Side-chain edits in a nanobody against an Lnb N-terminal periplasmic domain-containing protein

The surface covered by the binder was a largely aromatic and aliphatic patch, formed by short helical stretches and neighbouring loops, on an Lnb N-terminal periplasmic domain-containing protein from Pseudomonadota. The binder was a 118-residue nanobody. All structures and outcomes below came from computational prediction rather than measurement, and real binding may differ.

Target sequence: MALWRWPAAEPSNARDWLTEYARLPTVEWGEQGKVTLRNVRNFTYRTRDDYSPDWYDAEYDLNQAATVDVIASYWSGKSIAHLFLSFGFQDGRHLAISIETRRSRGQYFSTWRGFFNYYMLTYVVADERDLIGVRTDVRREQVYLYPVQIAAPTVRQLLLEYLRRIDQLSQRPEFYHTLSNNCTSNILRHAAAVSPAIRYHWRVLVSGYADRYVYDLGLLDNELPFEQLKQRSLIVRPPEAVIDADFSRQIRRVTA

Starting nanobody sequence: QVQLVETGGGLVQAGGSLRLSCATSGFTSEIVGVGWYRQAPGKERELVASIILDVIIEYADSVKGRFTISRDNAKNTISLEMNSLKPDDTAVYYCNIAELENLNKGNWGQGTQVTVSS

Predicted structure:
């Protein structure tokens, strides 16, 4: 009889992390809606595996949070998207937050391994040039940007939910789980905190395109048929485009 | 307790084919994922193929195009069709499942030996 079992490992923030996950974001709570975010990621990628690491710290005024966009990224041959959010502020800055597997040296992503406590859950907090730009300009994925149709006070509440979760994970790490603790489950859990009609069920992961699911909830520009909205929401990058300080404006330009 | 019984291994010449089978029982909730691993002497156990939610099929790069994973829900069996076998495919092969409501604790069967000779 041969029994092989994964060790009953405790979640940990102390592993040999890949450089992309080497620093956890942290939140320093200020007065009157001010927060300082540490370790906002802003890597400059040349290829998937060749990049210049960089992090910055920044102060944000949560009272100036004004917009949120759903980013849906599809890689070749897959019908299942990675979803994440990007929060826009009145001062023109954006803060992208992607809920992912935190991977250490020797780990690659596998949907299967997410059932076995193989990965930590992480919120990657980054500049849009990093999280969106790597997908559009380096990995050449199909990336869609959908403005979410909710009022600014609700955007602030959603961002606060995200920041509280980030703060909690820095103290109490959690395992990623393919069905119950992943990008979609956490996005919908946060959305449910500000809109109680929203509920997560794991079957959402296989019901088709995840951006279609968000559309069916009535949260996008629902005056357009979904297929028309999706076509208009594709981020289009000219072949000669570079990722620079104007990136966030360029990806939101309807035409020029 | 989940029980996993792997069969179908054996000795085969390079370029040959084998079909592995895994009988599953003892699960108490819906099986939402199935997978095959292999372990060569002195090496870590390696994921070879998986099916998740009947729509996400993933293969290790070393076996893409040569191996096919499938599942028969009516018979609670998992199969691995292995074609164009190479000596580097020599290993003990193990199956496993992921249940909807239970975290899998890594229970393994005894595996089935595949030996590919030159």
């Amino acid at each position: 009889m041969a029994l092989w079992r994964w060790p009953a490992a405790e979640p940990s923030n102390a592993r040999d992390w890949l450089t992309e996950y080497a620093r956890l974001p942290t939140v320093e709570w200020g007065e009157q809606g001010k927060v300082t975010l540490r370790n906002v990621r802003n890597f400059t990628y040349r290829t998937r595996d060749d990049y210049s690491p960089d992090w910055y710290d920044a102060e944000y005024d949560l009272n100036q949070a004004a917009t949120v966009d759903v980013i849906a990224s599809y890689w070749s041959g897959k019908s299942i998207a990675h979803l994440f959010l990007s929060f826009g502020f009145q001062d023109g800055r954006h803060l992208a937050i992607s809920i992912e597997t935190r991977r250490s040296r020797g780990q690659y992503f596998s949907t299967w391994r997410g059932f076995f406590n193989y990965y930590m859950l992480t919120y990657v907090v980054a500049d849009e040039r990093d999280l969106i730009g790597v997908r559009t300009d380096v990995r050449r994925e199909q990336v869609y940007l959908y403005p979410v149709q909710i009022a600014a006070p609700t955007v602030r509440q959603l961002l606060l939910e995200y920041l509280r979760r980030i703060d909690q994970l820095s103290q109490r790490p959690e395992f990623y789980h393919t069905l119950s603790n992943n990008c979609t489950s956490n996005i919908l859990r946060h959305a449910a905190a500000v809109s109680p009609a929203i509920r997560y069920h794991w079957r959402v992961l296989v019901s088709g395109y995840a951006d279609r699911y968000v559309y069916d909830l009535g949260l996008l520009d629902n005056e357009l048929p979904f297929e028309q909205l999706k076509q208009r929401s594709l981020i289009v990058r000219p072949p000669e485009a570079v990722i620079d300080a104007d990136f966030s404006r360029q990806i939101r330009r309807v035409t020029a | 307790q989940v029980q996993l019984v792997e069969t179908g291994g054996g000795l085969v010449q390079a370029g040959g084919s084998l079909r592995l089978s895994c009988a599953t029982s003892g699960f108490t909730s819906e099986i939402v994922g199935v997978g095959w691993y292999r372990q060569a002497p002195g090496k870590e156990r390696e994921l070879v193929a998986s099916i998740i939610l009947d729509v996400i099929i993933e293969y290790a790069d070393s076996v893409k195009g040569r191996f096919t994973i499938s599942r028969d829900n009516a018979k609670n069996t998992i199969s691995l069709e292995m074609n164009s076998l190479k000596p580097d495919d020599t290993a003990v092969y193990y199956c496993n499942i992921a249940e909807l409501e239970n975290l899998n604790k890594g229970n393994w069967g005894q595996g089935t030996q595949v030996t590919v000779s030159s």

Residues were numbered sequentially along each chain, not by an antibody numbering scheme. In the starting model, the target's Thr111, Trp112, Phe115 and Phe116 faced the nanobody's binding loops (CDRs) and adjoining framework. The target's Trp202 and Val206 lay against CDR2, and its Arg203 formed a salt bridge with Glu30 of the binder. Each candidate was made from the best design so far, the current lead, and compared with it.

Candidate 1. Following Val34→Ala in CDR1 and Asn96→Val and Gly106→Met in CDR3, the target was predicted to be bound better than by the starting design. Position 34 only grazed the target's Trp112 before and after. Val96 lay against Trp112 as the asparagine had, but offered the ring a nonpolar surface in place of an amide. Gly106 had scarcely reached the target's Trp6, whereas Met106 rested on both Trp6 and Phe116. Elsewhere, the binder's Asn104 gained the target's Asn117, while its Leu53 and Trp108 lost Leu179 and Trp6, respectively. Greater hydrophobic coverage of the aromatic rings was a plausible cause, although no single edit could be credited. All three were carried forward in the new lead.

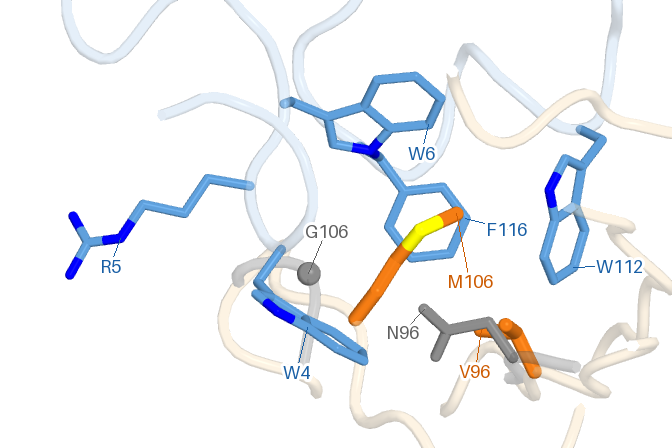
Gly106→Met and Asn96→Val beside the target's Trp6, Trp112 and Phe116, with old side chains in gray, new ones in orange and target residues in blue. Throughout, dashed lines are the polar contacts of just the one model drawn; the text goes by what most predictions agree on, which may be fewer bonds.

Candidate 2. Gly35→Tyr in CDR1 was likely to be strongly detrimental to binding, relative to the current lead. Gly35 had been at the edge of contact with the target's Trp112, and the variant could not be placed reliably on the target. The glycine probably left room for the tryptophan that a tyrosine ring would have filled. The edit was dropped.

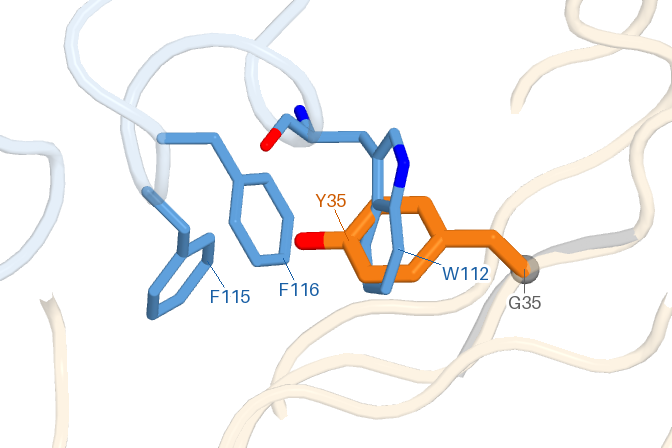
Gly35→Tyr laid onto the earlier design's pose, near the target's Trp112, Phe115 and Phe116.

Candidate 3. The predicted effect of Ala98→Gly in CDR3 was to reduce binding sharply. The methyl group of Ala98 had sat against the target's Trp112 and Phe115, whereas Gly98 only brushed those rings and Phe116. Removing it presumably left a gap in the aromatic cluster and may also have loosened the loop. The lead kept its alanine.

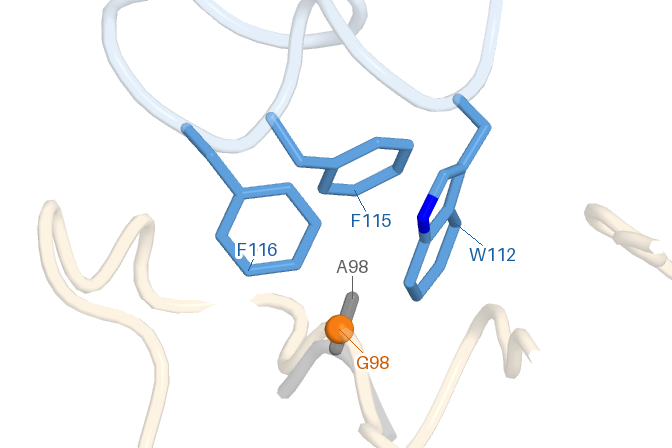
Ala98→Gly with the target's Trp112, Phe115 and Phe116.

Candidate 4. With Ser50→Glu in CDR2 and Ile97→Lys and Asn104→Ser in CDR3, the target was expected to be bound far worse than by the current lead. Ser50 had lain against the target's Trp112, Ile97 had marginally contacted Trp112 and Phe116, and Asn104 had met Asn117. No dependable model of the new complex emerged. Placing charged groups near the aromatic rings, where they would have to shed water, may have been costly, but the three effects could not be separated. None was retained.

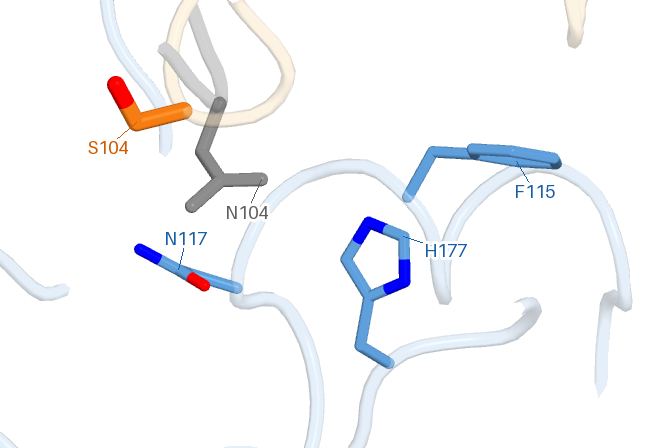
Asn104→Ser laid onto the earlier design's pose, with the target's Phe115, Asn117 and His177.

Candidate 5. Ala98→Trp was judged likely to be highly detrimental to binding. Where alanine had fitted against the target's Trp112 and Phe115, tryptophan left the binding arrangement uncertain. Together with candidate 3, this suggested a recess that needed filling but could not hold an indole ring. The lead was unchanged.

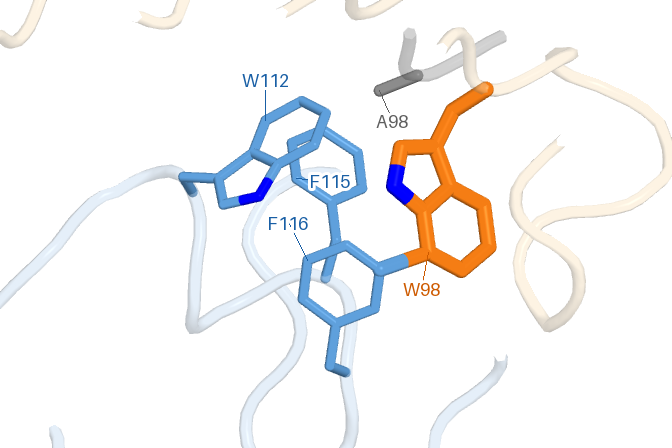
Ala98→Trp with the target's Trp112, Phe115 and Phe116.

Candidate 6. Gly33→Ser in CDR1 produced a large reduction in predicted binding. Gly33 had hardly contacted the target's Trp112, while Ser33 pressed against both Trp112 and Phe115. The binder's Ala98 lost those same rings and met Phe116 instead. Its Asn104 exchanged the contact with Asn117 for a hydrogen bond to the Phe115 backbone, and its Glu58 reached Ser110. The serine appeared to have displaced a useful nonpolar contact with a polar group, a loss that the new contacts did not offset. Glycine was kept.

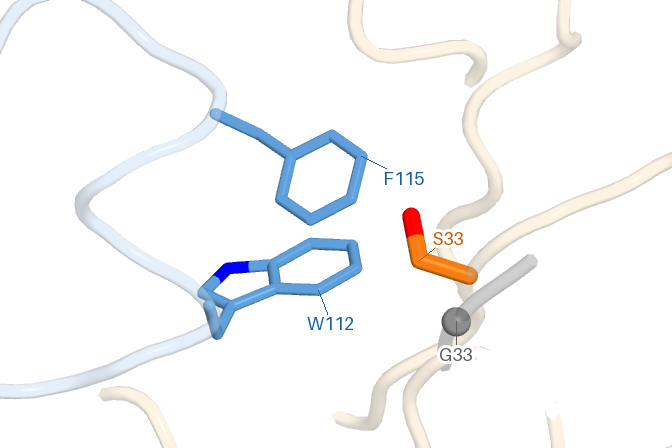
Gly33→Ser with the target's Trp112 and Phe115.

Candidate 7. Following Ile52→Met in CDR2, the target was predicted to be bound worse than by the current lead. Both side chains lay against the target's Thr111, Trp112 and Phe115, and the binder's Glu58 added a contact with Ser110, so the contacts did not explain the decline. The branched, less flexible isoleucine may simply have fitted more closely. It stayed in the lead.

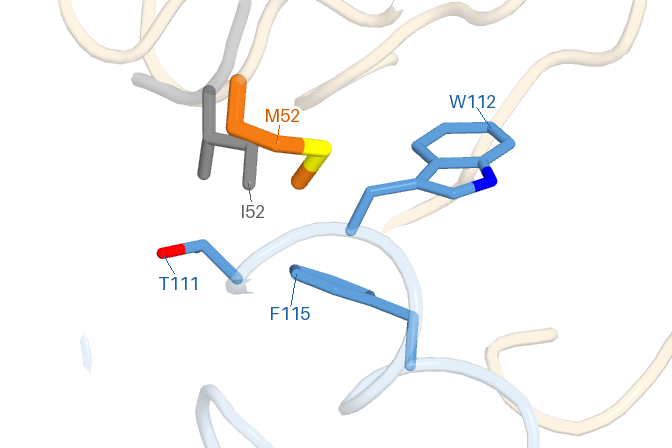
Ile52→Met with the target's Thr111, Trp112 and Phe115.

Candidate 8. The combination of Glu58→Asn in CDR2 with Val96→Asn and Leu100→Ala in CDR3 was likely to be severely detrimental to binding. Glu58 had hydrogen-bonded to the side chain and backbone of the target's Thr111, Val96 had covered Trp112, and Leu100 had rested on Trp202. The variant gave no trustworthy placement. The shorter, uncharged Asn58 might have failed to make those hydrogen bonds, and Asn96 returned a polar group to the tryptophan, but neither explanation was tested alone. The combination was discarded.

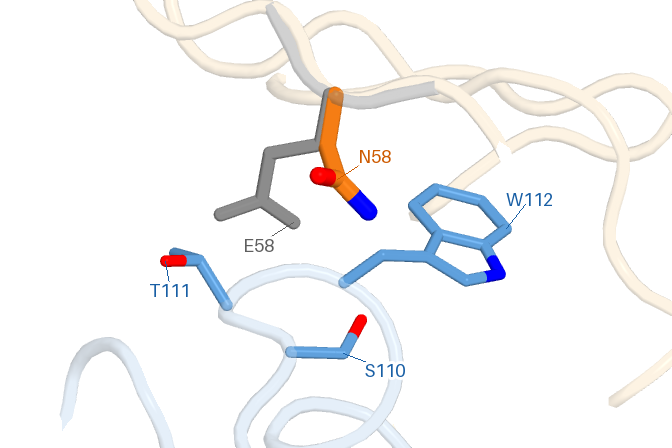
Glu58→Asn laid onto the earlier design's pose, with the target's Ser110, Thr111 and Trp112.

Candidate 9. The computed effect of Ala98→Val was to improve binding. Valine kept the alanine's contacts with the target's Trp112 and Phe115 and extended to Phe116. The binder's Leu53 regained Leu179, and its Glu58 reached Ser110 and hydrogen-bonded to the Trp112 backbone. Contacts of the binder's Val32 with Phe115, Leu47 with Arg113 and Asn104 with Asn117 were lost. Set beside glycine, alanine and tryptophan, a small branched side chain seemed to fill the recess best without crowding it. This candidate became the current lead.

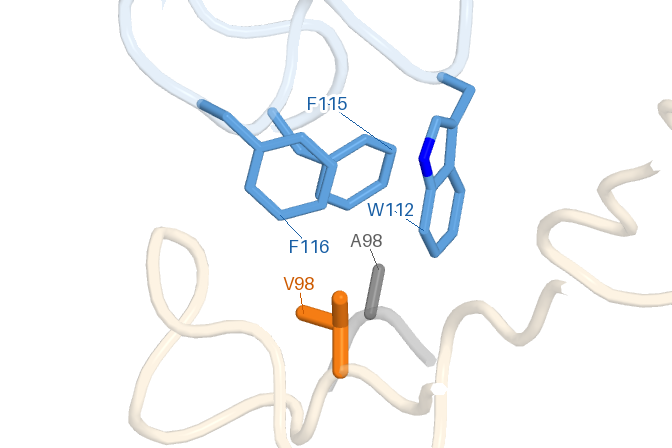
Ala98→Val with the target's Trp112, Phe115 and Phe116.

Candidate 10. After Asn104→Gly in CDR3, the target was expected to be bound less well than by the current lead. In the lead, Asn104 hydrogen-bonded to the backbone of the target's Phe115; Gly104 only skimmed Phe115 and Phe116. The backbone hydrogen bond from the binder's Leu103 to the target's His177 also disappeared. New nonpolar contacts, of the binder's Val32 and Leu103 with Phe115 and its Trp108 with Leu3, apparently did not compensate. The asparagine probably helped hold this stretch of loop in position, and it was retained.

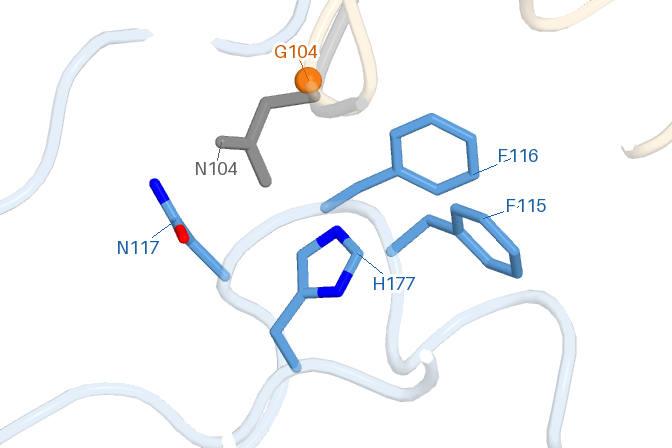
Asn104→Gly with the target's Phe115, Phe116, Asn117 and His177.

Candidate 11. Ile52→Tyr was predicted to be very detrimental to binding. Isoleucine had nestled among the target's Thr111, Trp112 and Phe115, but with tyrosine the complex could not be modelled with confidence. A long, rigid ring was probably too large for a site that had already disfavored methionine. The edit was not adopted.

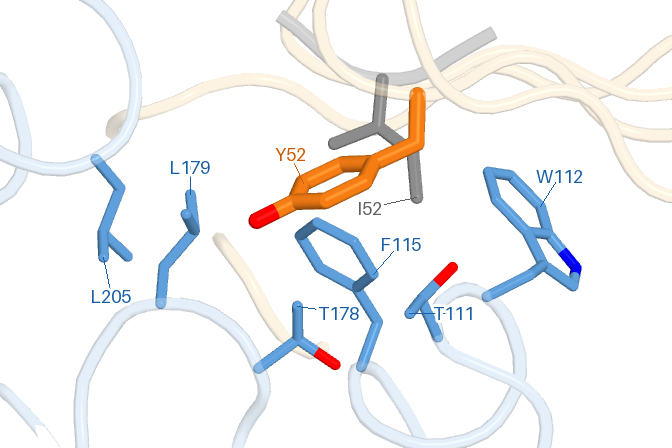
Ile52→Tyr with the target's Thr111, Trp112, Phe115 and nearby Leu179.

Candidate 12. Together, Ser50→Tyr, Glu58→Phe and Val96→Met greatly reduced predicted binding. Ser50 and Val96 had both contacted the target's Trp112, and Glu58 had hydrogen-bonded to Ser110, Thr111 and the Trp112 backbone. No reliable arrangement was found for the variant. Phenylalanine could not supply those side-chain hydrogen bonds, and the other two edits added bulk beside the tryptophan. Either could have contributed, and the lead stood.

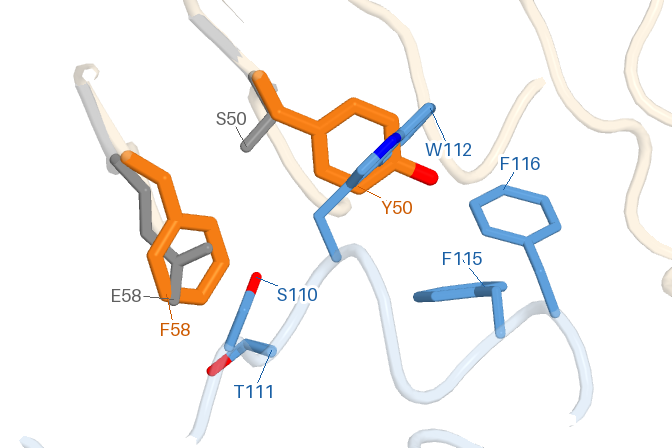
Glu58→Phe and Ser50→Tyr laid onto the earlier design's pose, with the target's Ser110, Thr111, Trp112, Phe115 and Phe116.

Candidate 13. Following Leu100→Ala, the target was predicted to be bound better than by the current lead. Alanine preserved the contact with the target's Trp202, while the binder's Leu103 also reached Trp202 and its Ile56 reached Val206. The smaller side chain may have let this target helix settle closer to CDR2 and CDR3. The result also suggested that candidate 8, which included this edit in an earlier lead, had suffered from its other changes. Ala100 was carried forward.

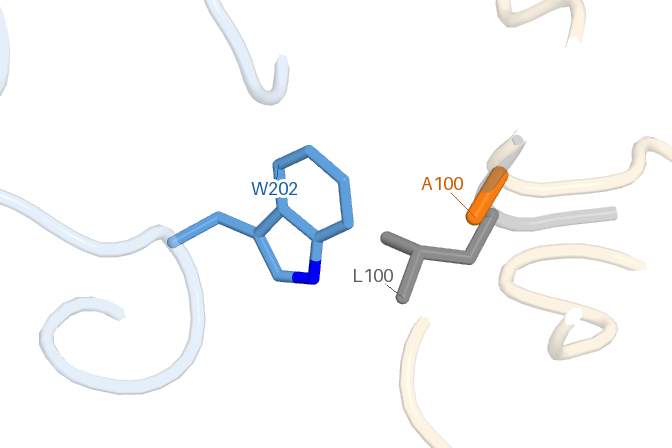
Leu100→Ala with the target's Trp202.

Candidate 14. Ile52→Pro was likely to be detrimental to binding, relative to the current lead. Proline still met the target's Thr111, Trp112 and Phe115, but the binder's Val55 and Ile56 both lost Val206, and its Leu103 moved from Trp202 to Leu179. The constrained backbone may have reshaped CDR2 and weakened its hold on that helix. Isoleucine was kept.

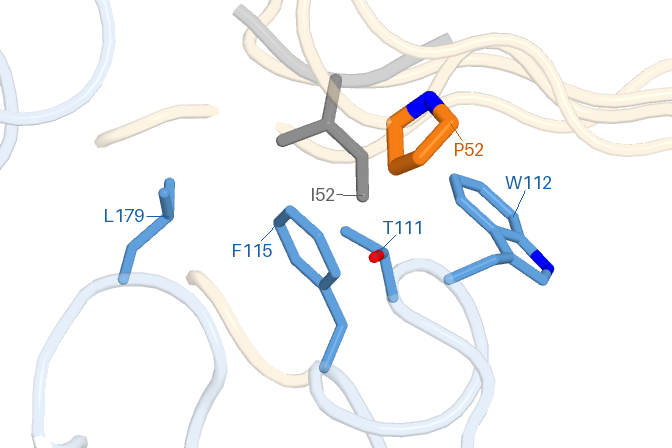
Ile52→Pro with the target's Thr111, Trp112, Phe115 and Leu179.

The best design overall was candidate 13, which carried Val34→Ala, Asn96→Val, Ala98→Val, Leu100→Ala and Gly106→Met. Its predicted binding was far better than that of the starting nanobody, and its interface was modelled with confidence.

Final nanobody sequence: QVQLVETGGGLVQAGGSLRLSCATSGFTSEIVGAGWYRQAPGKERELVASIILDVIIEYADSVKGRFTISRDNAKNTISLEMNSLKPDDTAVYYCVIVEAENLNKMNWGQGTQVTVSS

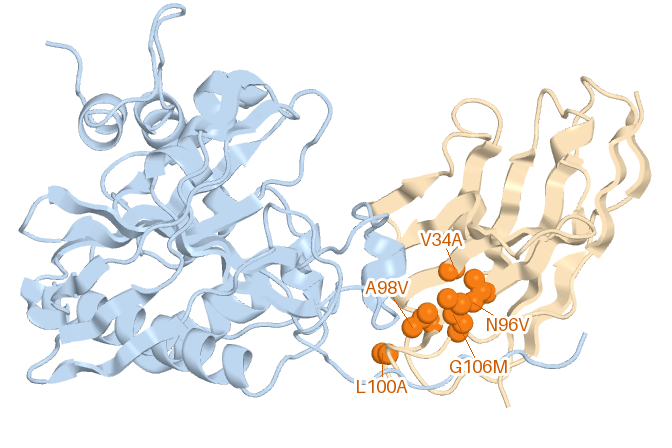
The final complex, with the target in pale blue, the binder in pale orange and side chains that differ from the start as orange spheres.

Overall, the predictions favored a close, mostly nonpolar fit around the target's Trp112, Phe115 and Phe116. On the binder, this meant isoleucine at 52 and valine at 98, with glycines at 33 and 35 apparently leaving room for the rings. Val96 and Met106 belonged to the same surface, though they were only introduced as part of a group. At the target's Trp202 and Val206, the models preferred a small residue at binder position 100, alongside the aliphatic Leu53, Val55, Ile56 and Leu103.

The favored designs also kept polar partners around this core: the binder's Asn104 for the Phe115 backbone, Glu58 for Ser110 to Trp112, and Glu30 for Arg203. Of these, only Asn104 was tested alone. The predictions argued against aromatic side chains at 35, 52 and 98, methionine or proline at 52, serine at 33, and glycine at 98 or 104. Combinations that put charge or extra bulk beside Trp112, or replaced Glu58, were also disfavored.